# Minibinder variants against endonuclease NucS

Target, endonuclease NucS from Actinomycetota: MRLVLATCSVDYVGRLTAHLPTATRLLMVKADGSVLVHSDTGGYKPLMWMTPPCTTVELDGTWTVTNKGGEQIVITVEEVHSDSAHHLGTDPGLVKDGVEKHLQELLADRCEVLGAGWTLVQREYFTDIGPVDLLCRDDSGAHVLVEVKRHAEIDGVEQLTRYLQRVSTVLGDVKGVLAAQSFKPQAKVLAADRGITCVQLDYDALRGMDPHTPTLF

Starting minibinder: MMYHVTLRIINKKTGELVMRISGDIDEDTPAQAVRQFMEEASERFDLIYSEEEYDWLLAVRKLPGN

Backbone model:
Amino acid sequence: MRLVLATCSVDYVGRLTAHLPTATRLLMVKADGSVLVHSDTGGYKPLMWMTPPCTTVELDGTWTVTNKGGEQIVITVEEVHSDSAHHLGTDPGLVKDGVEKHLQELLADRCEVLGAGWTLVQREYFTDIGPVDLLCRDDSGAHVLVEVKRHAEIDGVEQLTRYLQRVSTVLGDVKGVLAAQSFKPQAKVLAADRGITCVQLDYDALRGMDPHTPTLF
Amino acid sequence: MMYHVTLRIINKKTGELVMRISGDIDEDTPAQAVRQFMEEASERFDLIYSEEEYDWLLAVRKLPGN
């Protein structure tokens, strides 16, 4: 990640032509080579951007960012106020465990996805064998243990079965839900045999359909 | 038919140009050219300029040779 605070003008050249007059802006260069031009006003989006595959040439105070289609962002830098580079490392993000963790967070905020009238009781409900992802109440007020997976397999069903056995002496009658983006067929069969409800999650739908919704990082 | 479409965003308080966009659009009518232009511009640039604070000056003309 490179961050450049600069007084500059910006020209876009391609299918359309655009011009931003001289002002102070944040120029962001990502590890994949994406270039973003931000102002300090308005919304959360850059004023303009170029995504890979693209190349950036800096020569004599001019940045020329060219994509595969030959479109260009030309940044004429008049003054550099700050120029810094940062190694962010690998983002755990949405690729593996980050997706599963984010699904858990989204469900905690929107228990109605699991059913109308559902409410959250507690996140990370601790048992003597470990934490359950969510403890909820259904529309009748019954307690429900919710285990969240990106990909649900037999071991997820067995884990939730053990949780249900441990908490039944404390919470009384308790239901189980295995919520995931995908399910192995064998996991669905075993869940049905155990009286565990499978709920399929759409991660993109849960993140919101509105691209203007802020992302907290 | 080819239409030349331009958009200028002007700060009402200062009278200064904030952004200029232009393009040549192949459509059947000037109204369709304006619509296509705005769709393509919105895909490439952030156009969050409230009409309370900014003037939007849009112009369309037919190019010769059609």
């Amino acid at each position: 990640m490179r961050l450049v605070l600069a007084t500059c003008s910006v020209d876009y050249v391609g299918r359309l032509t655009a011009h931003l007059p001289t002002a102070t802006r944040l120029l962001m260069v990502k590890a994949d080579g994406s270039v973003l031009v931000h102002s300090d006003t308005g919304g959360y989006k850059p004023l303009m951007w170029m995504t890979p595959p693209c190349t950036t040439v800096e020569l004599d105070g001019t940045w020329t960012v060219t994509n595969k289609g030959g479109e260009q962002i030309v940044i004429t830098v008049e003054e550099v106020h700050s120029d810094s580079a940062h190694h962010l490392g690998t983002d755990p993000g949405l690729v593996k465990d980050g997706v599963e963790k984010h699904l858990q967070e989204l469900l905690a905020d929107r228990c109605e996805v699991l059913g109308a009238g559902w409410t959250l009781v507690q996140r990370e409900y601790f048992t003597d064998i470990g934490p359950v992802d969510l403890l909820c109440r259904d529309d009748s007020g019954a307690h429900v243990l919710v285990e969240v997976k990106r990909h649900a397999e037999i071991d997820g069903v067995e884990q939730l079965t053990r949780y249900l056995q441990r908490v039944s002496t404390v919470l009384g009658d308790v239901k189980g839900v295995l919520a995931a983006q995908s399910f192995k067929p064998q996991a669905k069969v075993l869940a049905a045999d155990r009286g565990i409800t499978c709920v399929q999650l759409d991660y993109d739908a849960l993140r919101g359909m509105d691209p203007h919704t802020p992302t907290l990082f | 038919m080819m239409y030349h479409v331009t958009l200028r965003i002007i700060n009402k308080k200062t009278g200064e140009l904030v952004m200029r966009i232009s393009g040549d659009i192949d459509e059947d009518t000037p109204a369709q050219a304006v619509r296509q232009f705005m769709e393509e511009a919105s895909e490439r640039f952030d156009l969050i300029y409230s009409e309370e604070e900014y003037d939007w000056l849009l112009a369309v003309r037919k190019l010769p040779g059609n």

All structures and all shifts in binding were computed, and none was checked by experiment.

1. The first candidate carried p.Tyr49Trp, in a binder loop where tyrosine had only grazed target Leu47. The change was computed to be favorable, and the candidate became the running best. The tryptophan rested against Leu47, as did binder Met19, while binder Ile48 reached target Tyr44 and Lys45. The larger indole ring probably covered the nonpolar leucine more fully.

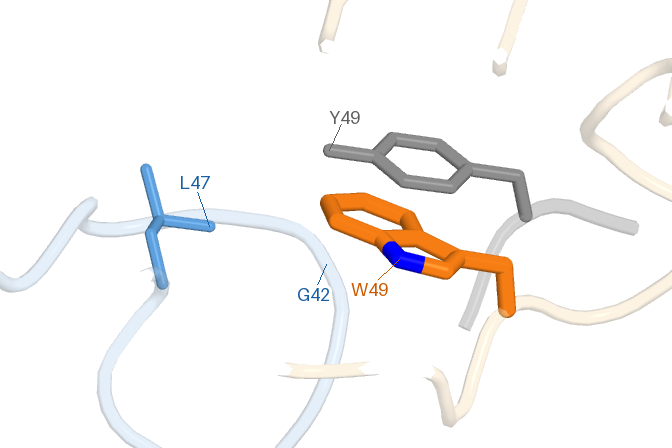
The p.Tyr49Trp site with target Gly42 and Leu47, showing the old side chain in gray, the new one in orange and target residues in blue. Dashes in these pictures mark polar contacts in a single prediction; a bond that most other predictions lack is treated as absent in the text.

2. In p.Ile25Gln/p.Phe45Ile, the strand isoleucine had lightly touched target Arg15 and Leu16, and the loop phenylalanine had nestled among target Tyr12, Leu16, Ala18 and Met48. A large loss was predicted against the running best. Binder Ile45 kept only Ala18, Gln25 brushed only Leu16, and binder Met19, Asp24 and Ile48 also lost contacts. Isoleucine was probably too small for this hydrophobic patch, although neither change was tested alone.

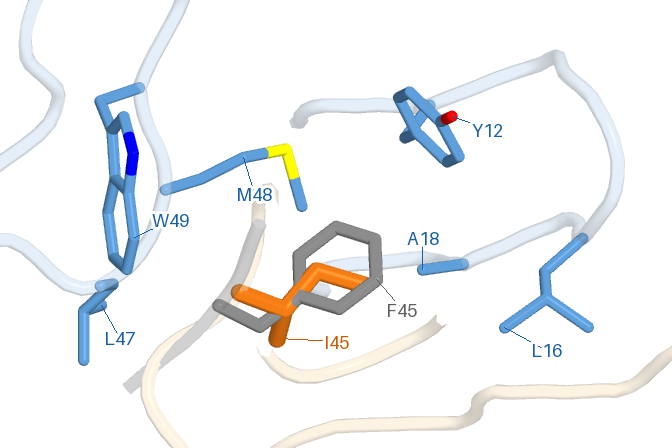
The p.Phe45Ile site among target Tyr12, Leu16, Ala18 and Met48.

3. Next, p.Asp46Gly removed a loop side chain that had leaned on target Lys45 and Leu47, at a residue whose backbone hydrogen-bonded to that of Leu47. A predicted gain made this the running best. Glycine kept that bond and added another to the backbone of target Pro46, although binder Met19, Arg20 and Ser22 lost some contact. Its conformational freedom may have let the two backbones align better.

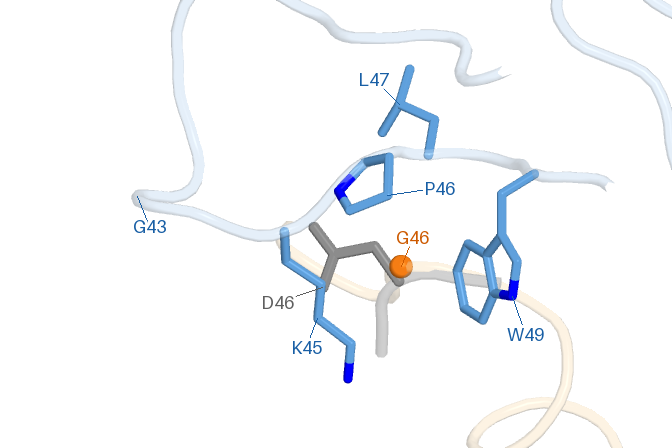
The p.Asp46Gly site beside target Lys45, Pro46 and Leu47.

4. With p.Phe45Trp, a larger ring replaced the one facing target Tyr12, Leu16, Ala18 and Met48. Predicted binding was about level with the running best, so phenylalanine stayed. Tryptophan met the same residues. Along the binder strand, Arg20 and Ser22 regained contacts while Ile21 and Asp24 lost theirs, shifts that may have offset each other.

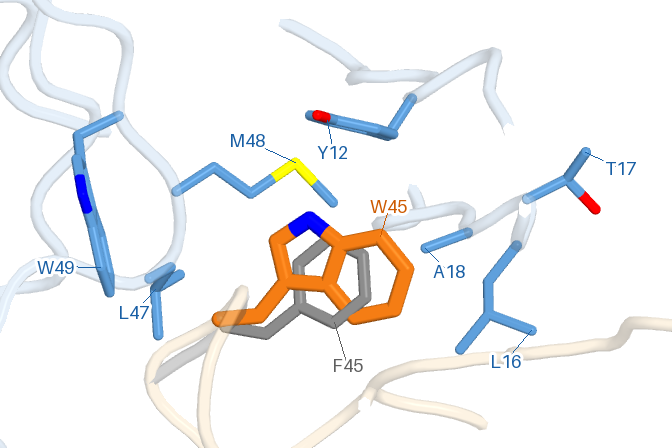
The p.Phe45Trp site among target Tyr12, Leu16, Ala18 and Met48.

5. The change p.Val18Ala shortened a strand residue that had skimmed target His19, Leu20 and Pro21. It was computed to be neutral and was not kept. Alanine made the same faint contacts, suggesting that valine's extra bulk contributed little.

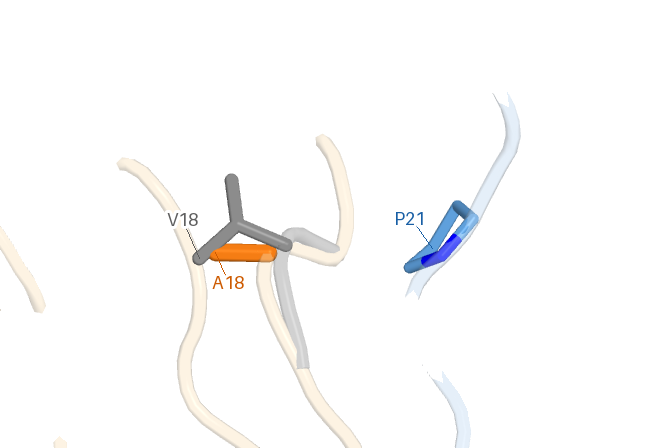
The p.Val18Ala site near target Pro21.

6. Candidate p.Met19Trp/p.Asp24Leu altered the same strand, where methionine had lain against target Leu20 and aspartate had made a backbone hydrogen bond to target Arg15. The pair was computed to be unfavorable and was dropped. Binder Trp19 spread over target Ala18, Leu20, Leu47 and Met48, binder Leu24 kept the bond, and binder Ser22 gained one to target Thr17. These contacts did not explain the loss, and neither change could be singled out.

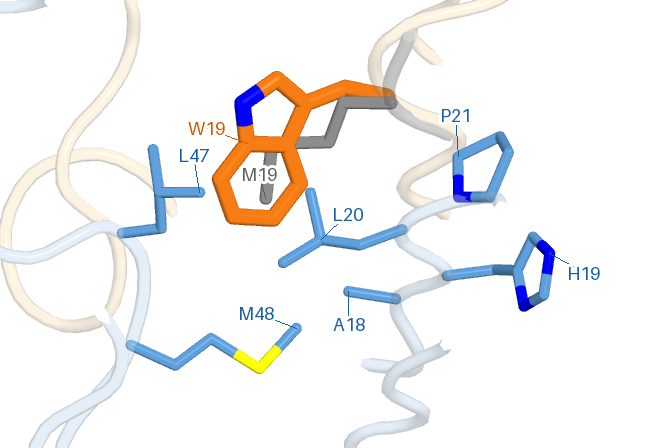
The p.Met19Trp site with target Ala18, Leu20, Leu47 and Met48.

7. In the binder's first helix, p.Ala41Val enlarged a residue that had just reached target Leu16. The result was a predicted loss, leaving the running best in place. Valine touched Leu16 no more closely. Its branched side chain may have crowded the binder's own packing without adding useful interface.

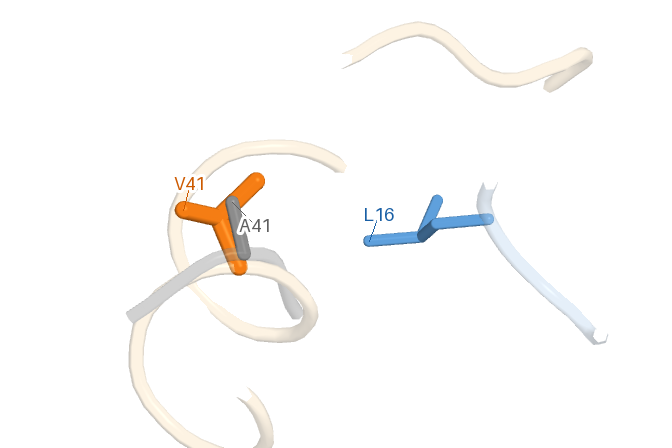
The p.Ala41Val site near target Leu16.

8. The pair p.Val18Glu/p.Ser22Trp replaced a strand valine at the fringe of target His19, Leu20 and Pro21, and a serine paired by its backbone with target Thr17. No appreciable difference was predicted, and neither change was retained. Binder Glu18 grazed Leu20 and Pro21, while binder Trp22 preserved the pairing and lay across target Thr17, Ala18 and His19. Covering this face of the target strand seemed to offer little, unless the glutamate masked a benefit.

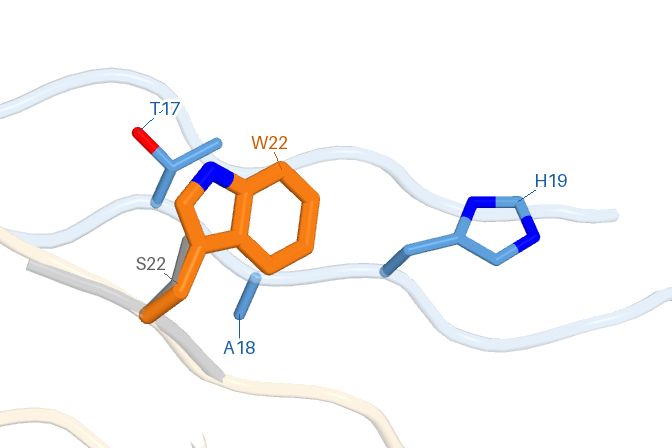
The p.Ser22Trp site with target Thr17, Ala18 and His19, the old binder overlaid on the new pose.

9. The helix changes p.Ala41Leu/p.Ser42Thr affected residues in marginal contact with target Leu16 and Lys45, respectively. Computed to be strongly unfavorable, they were set aside. Binder Leu41 still only brushed Leu16, Thr42 had no consistent partner on the target, and binder Trp49 lost its packing against target Leu47. Crowding at position 41 would fit both this candidate and the valine variant, though the threonine may also have contributed.

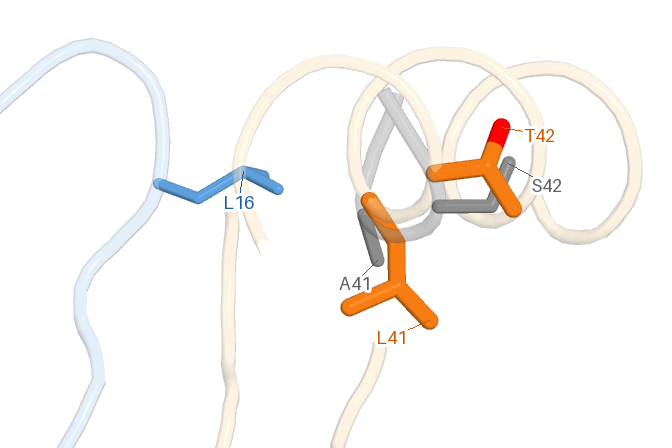
The p.Ala41Leu/p.Ser42Thr sites with target Leu16.

10. On its own, p.Ser22Phe replaced the serine whose backbone bonded to target Thr17. Predicted binding hardly moved, and the running best stood. Phenylalanine kept the bond and laid its ring against Thr17. As with tryptophan, the backbone pairing appeared to matter more than the side chain.

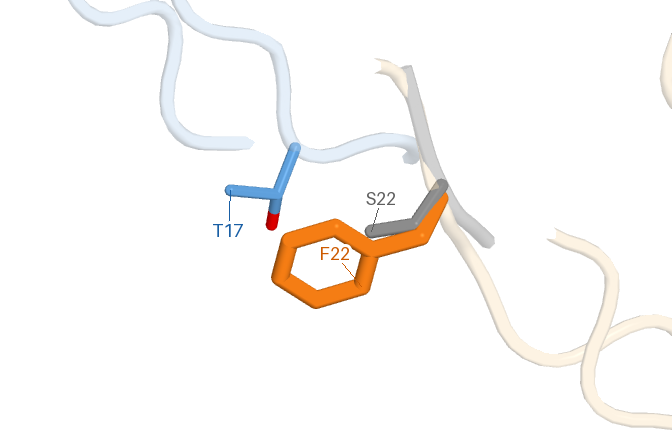
The p.Ser22Phe site beside target Thr17.

11. Candidate p.Val34Gly/p.Glu39Met changed two helix residues that had no lasting contact with the target. It gave a predicted gain and became the running best. Neither new residue engaged the target steadily, but binder Arg20 settled against target His19, and binder Arg44 hydrogen-bonded to the backbone of target Trp49. The effect was probably indirect, perhaps a small shift of the helix, and could not be assigned to either change.

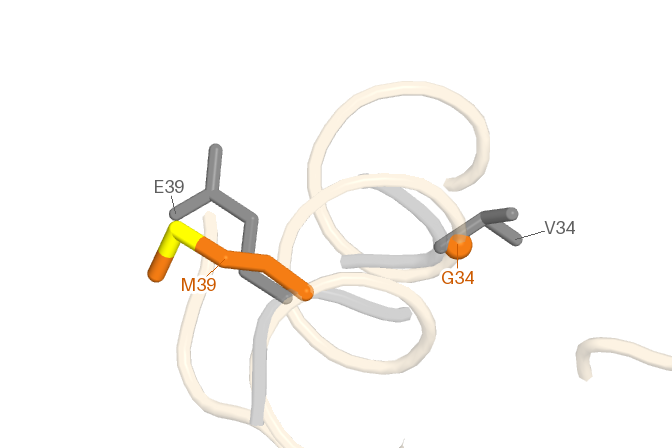
The p.Val34Gly/p.Glu39Met sites, with no target residue close enough to draw.

12. The change p.Ile21Val trimmed a strand side chain seated against target Leu16 and Ala18. The computed effect was negligible, so isoleucine remained. Valine held both contacts, suggesting that either branched, nonpolar residue suited this spot.

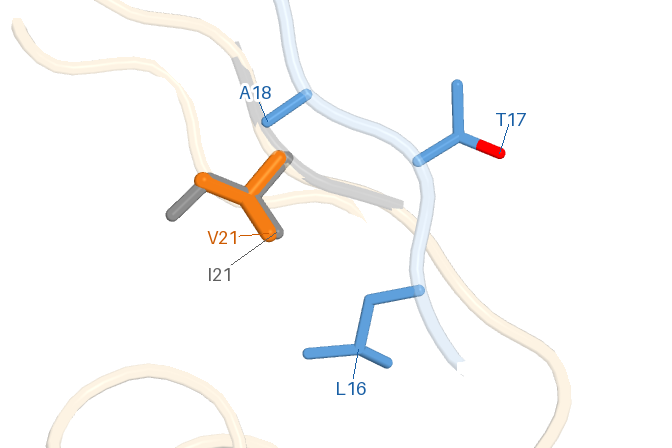
The p.Ile21Val site with target Leu16, Thr17 and Ala18.

13. With p.Glu43Asp, a shorter acid replaced a helix glutamate that had scarcely reached target Trp49. Neither gain nor loss was predicted, and the change was not carried forward. Aspartate made the same glancing contact, so side-chain length probably mattered little here.

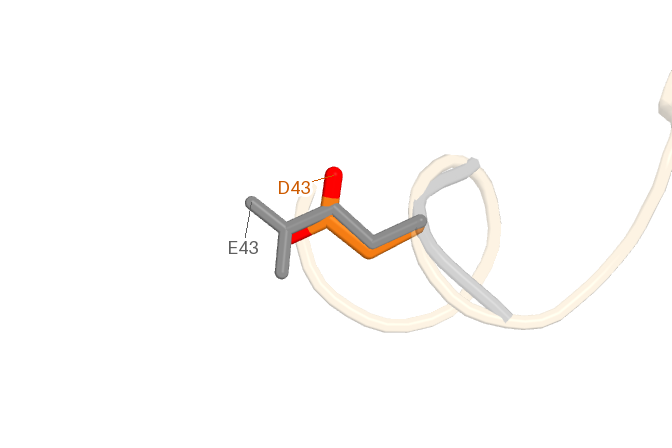
The p.Glu43Asp site, with no target residue near enough to show.

14. The change p.Gly46Met put a side chain on the loop residue bonded to the backbones of target Pro46 and Leu47. A large predicted loss followed, and glycine was retained. Methionine leaned on target Lys45 and Leu47, as aspartate had, and kept only the Leu47 bond. Binder Arg44 also lost its bond to target Trp49. Since an acidic and a nonpolar residue both fared worse than glycine, the side chain itself likely hindered the backbone's approach.

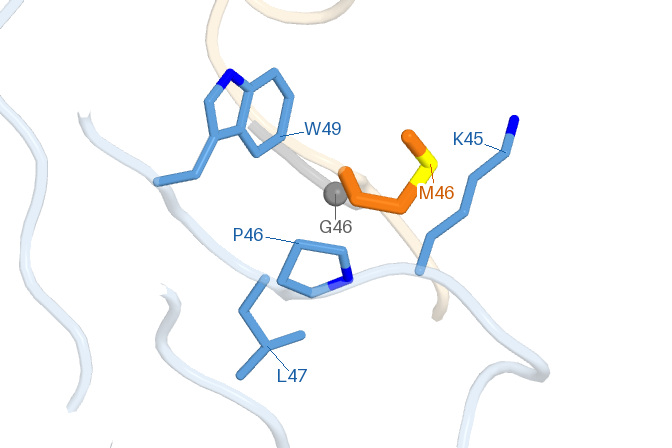
The p.Gly46Met site with target Lys45, Pro46, Leu47 and Trp49.

15. In the same loop, p.Ile48Val shortened a residue resting on target Gly42 and Leu47. It was computed to be about equal to the running best and was not adopted. Valine reached both partners, so the extra methyl group appeared dispensable.

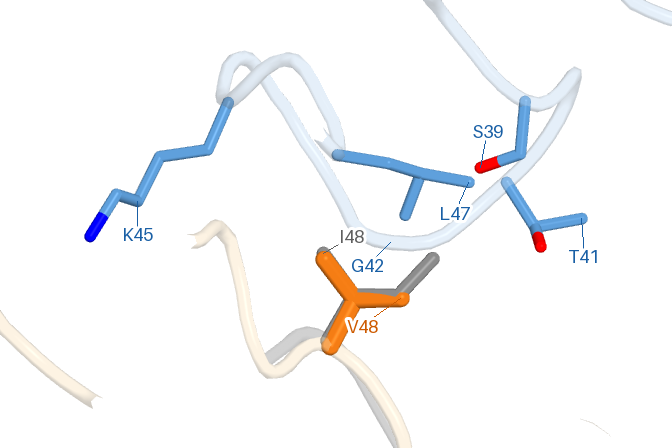
The p.Ile48Val site with target Ser39, Thr41, Gly42, Lys45 and Leu47.

The best design overall was candidate 11, carrying p.Val34Gly/p.Glu39Met/p.Asp46Gly/p.Tyr49Trp. It showed a large predicted gain over the start, and its interface was modelled with confidence.

Final sequence: MMYHVTLRIINKKTGELVMRISGDIDEDTPAQAGRQFMMEASERFGLIWSEEEYDWLLAVRKLPGN

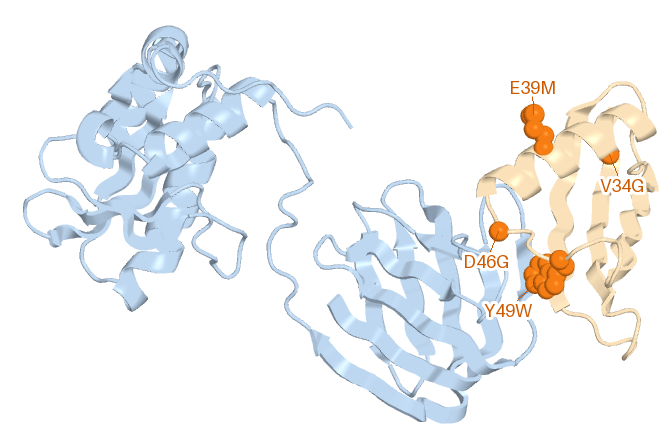
The whole final complex, with the target in pale blue, the binder in pale orange and side chains that differ from the start as orange spheres.

The predictions favored a binder that joined backbone pairing to well-fitted nonpolar packing. Along its strand, Arg20 and Ser22 paired with the backbones of target His19 and Thr17, and binder Asp24 made a backbone hydrogen bond to target Arg15. Nonpolar binder residues Leu17, Met19, Ile21 and Phe37 together covered target Leu16, Ala18, Leu20 and Pro21. From the helix, binder Glu40 and Arg44 formed salt bridges with target Arg15 and Glu71, and Arg44 also hydrogen-bonded to target Tyr12 and the Trp49 backbone, although neither binder position was varied.

In the binder loop, the predictions favored an aromatic ring at 45 for the patch around target Tyr12 and Met48, and glycine at 46 for close backbone bonding. Against target Leu47, they favored isoleucine or valine at binder position 48 and tryptophan at 49. Binder Gly34 and Met39 were favored as a pair. The predictions argued against a side chain at 46, added bulk at 41 and, from a paired change only, a smaller aliphatic residue at 45. Large rings at binder positions 19 and 22 widened the contact, but no candidate carrying them gained in predicted binding.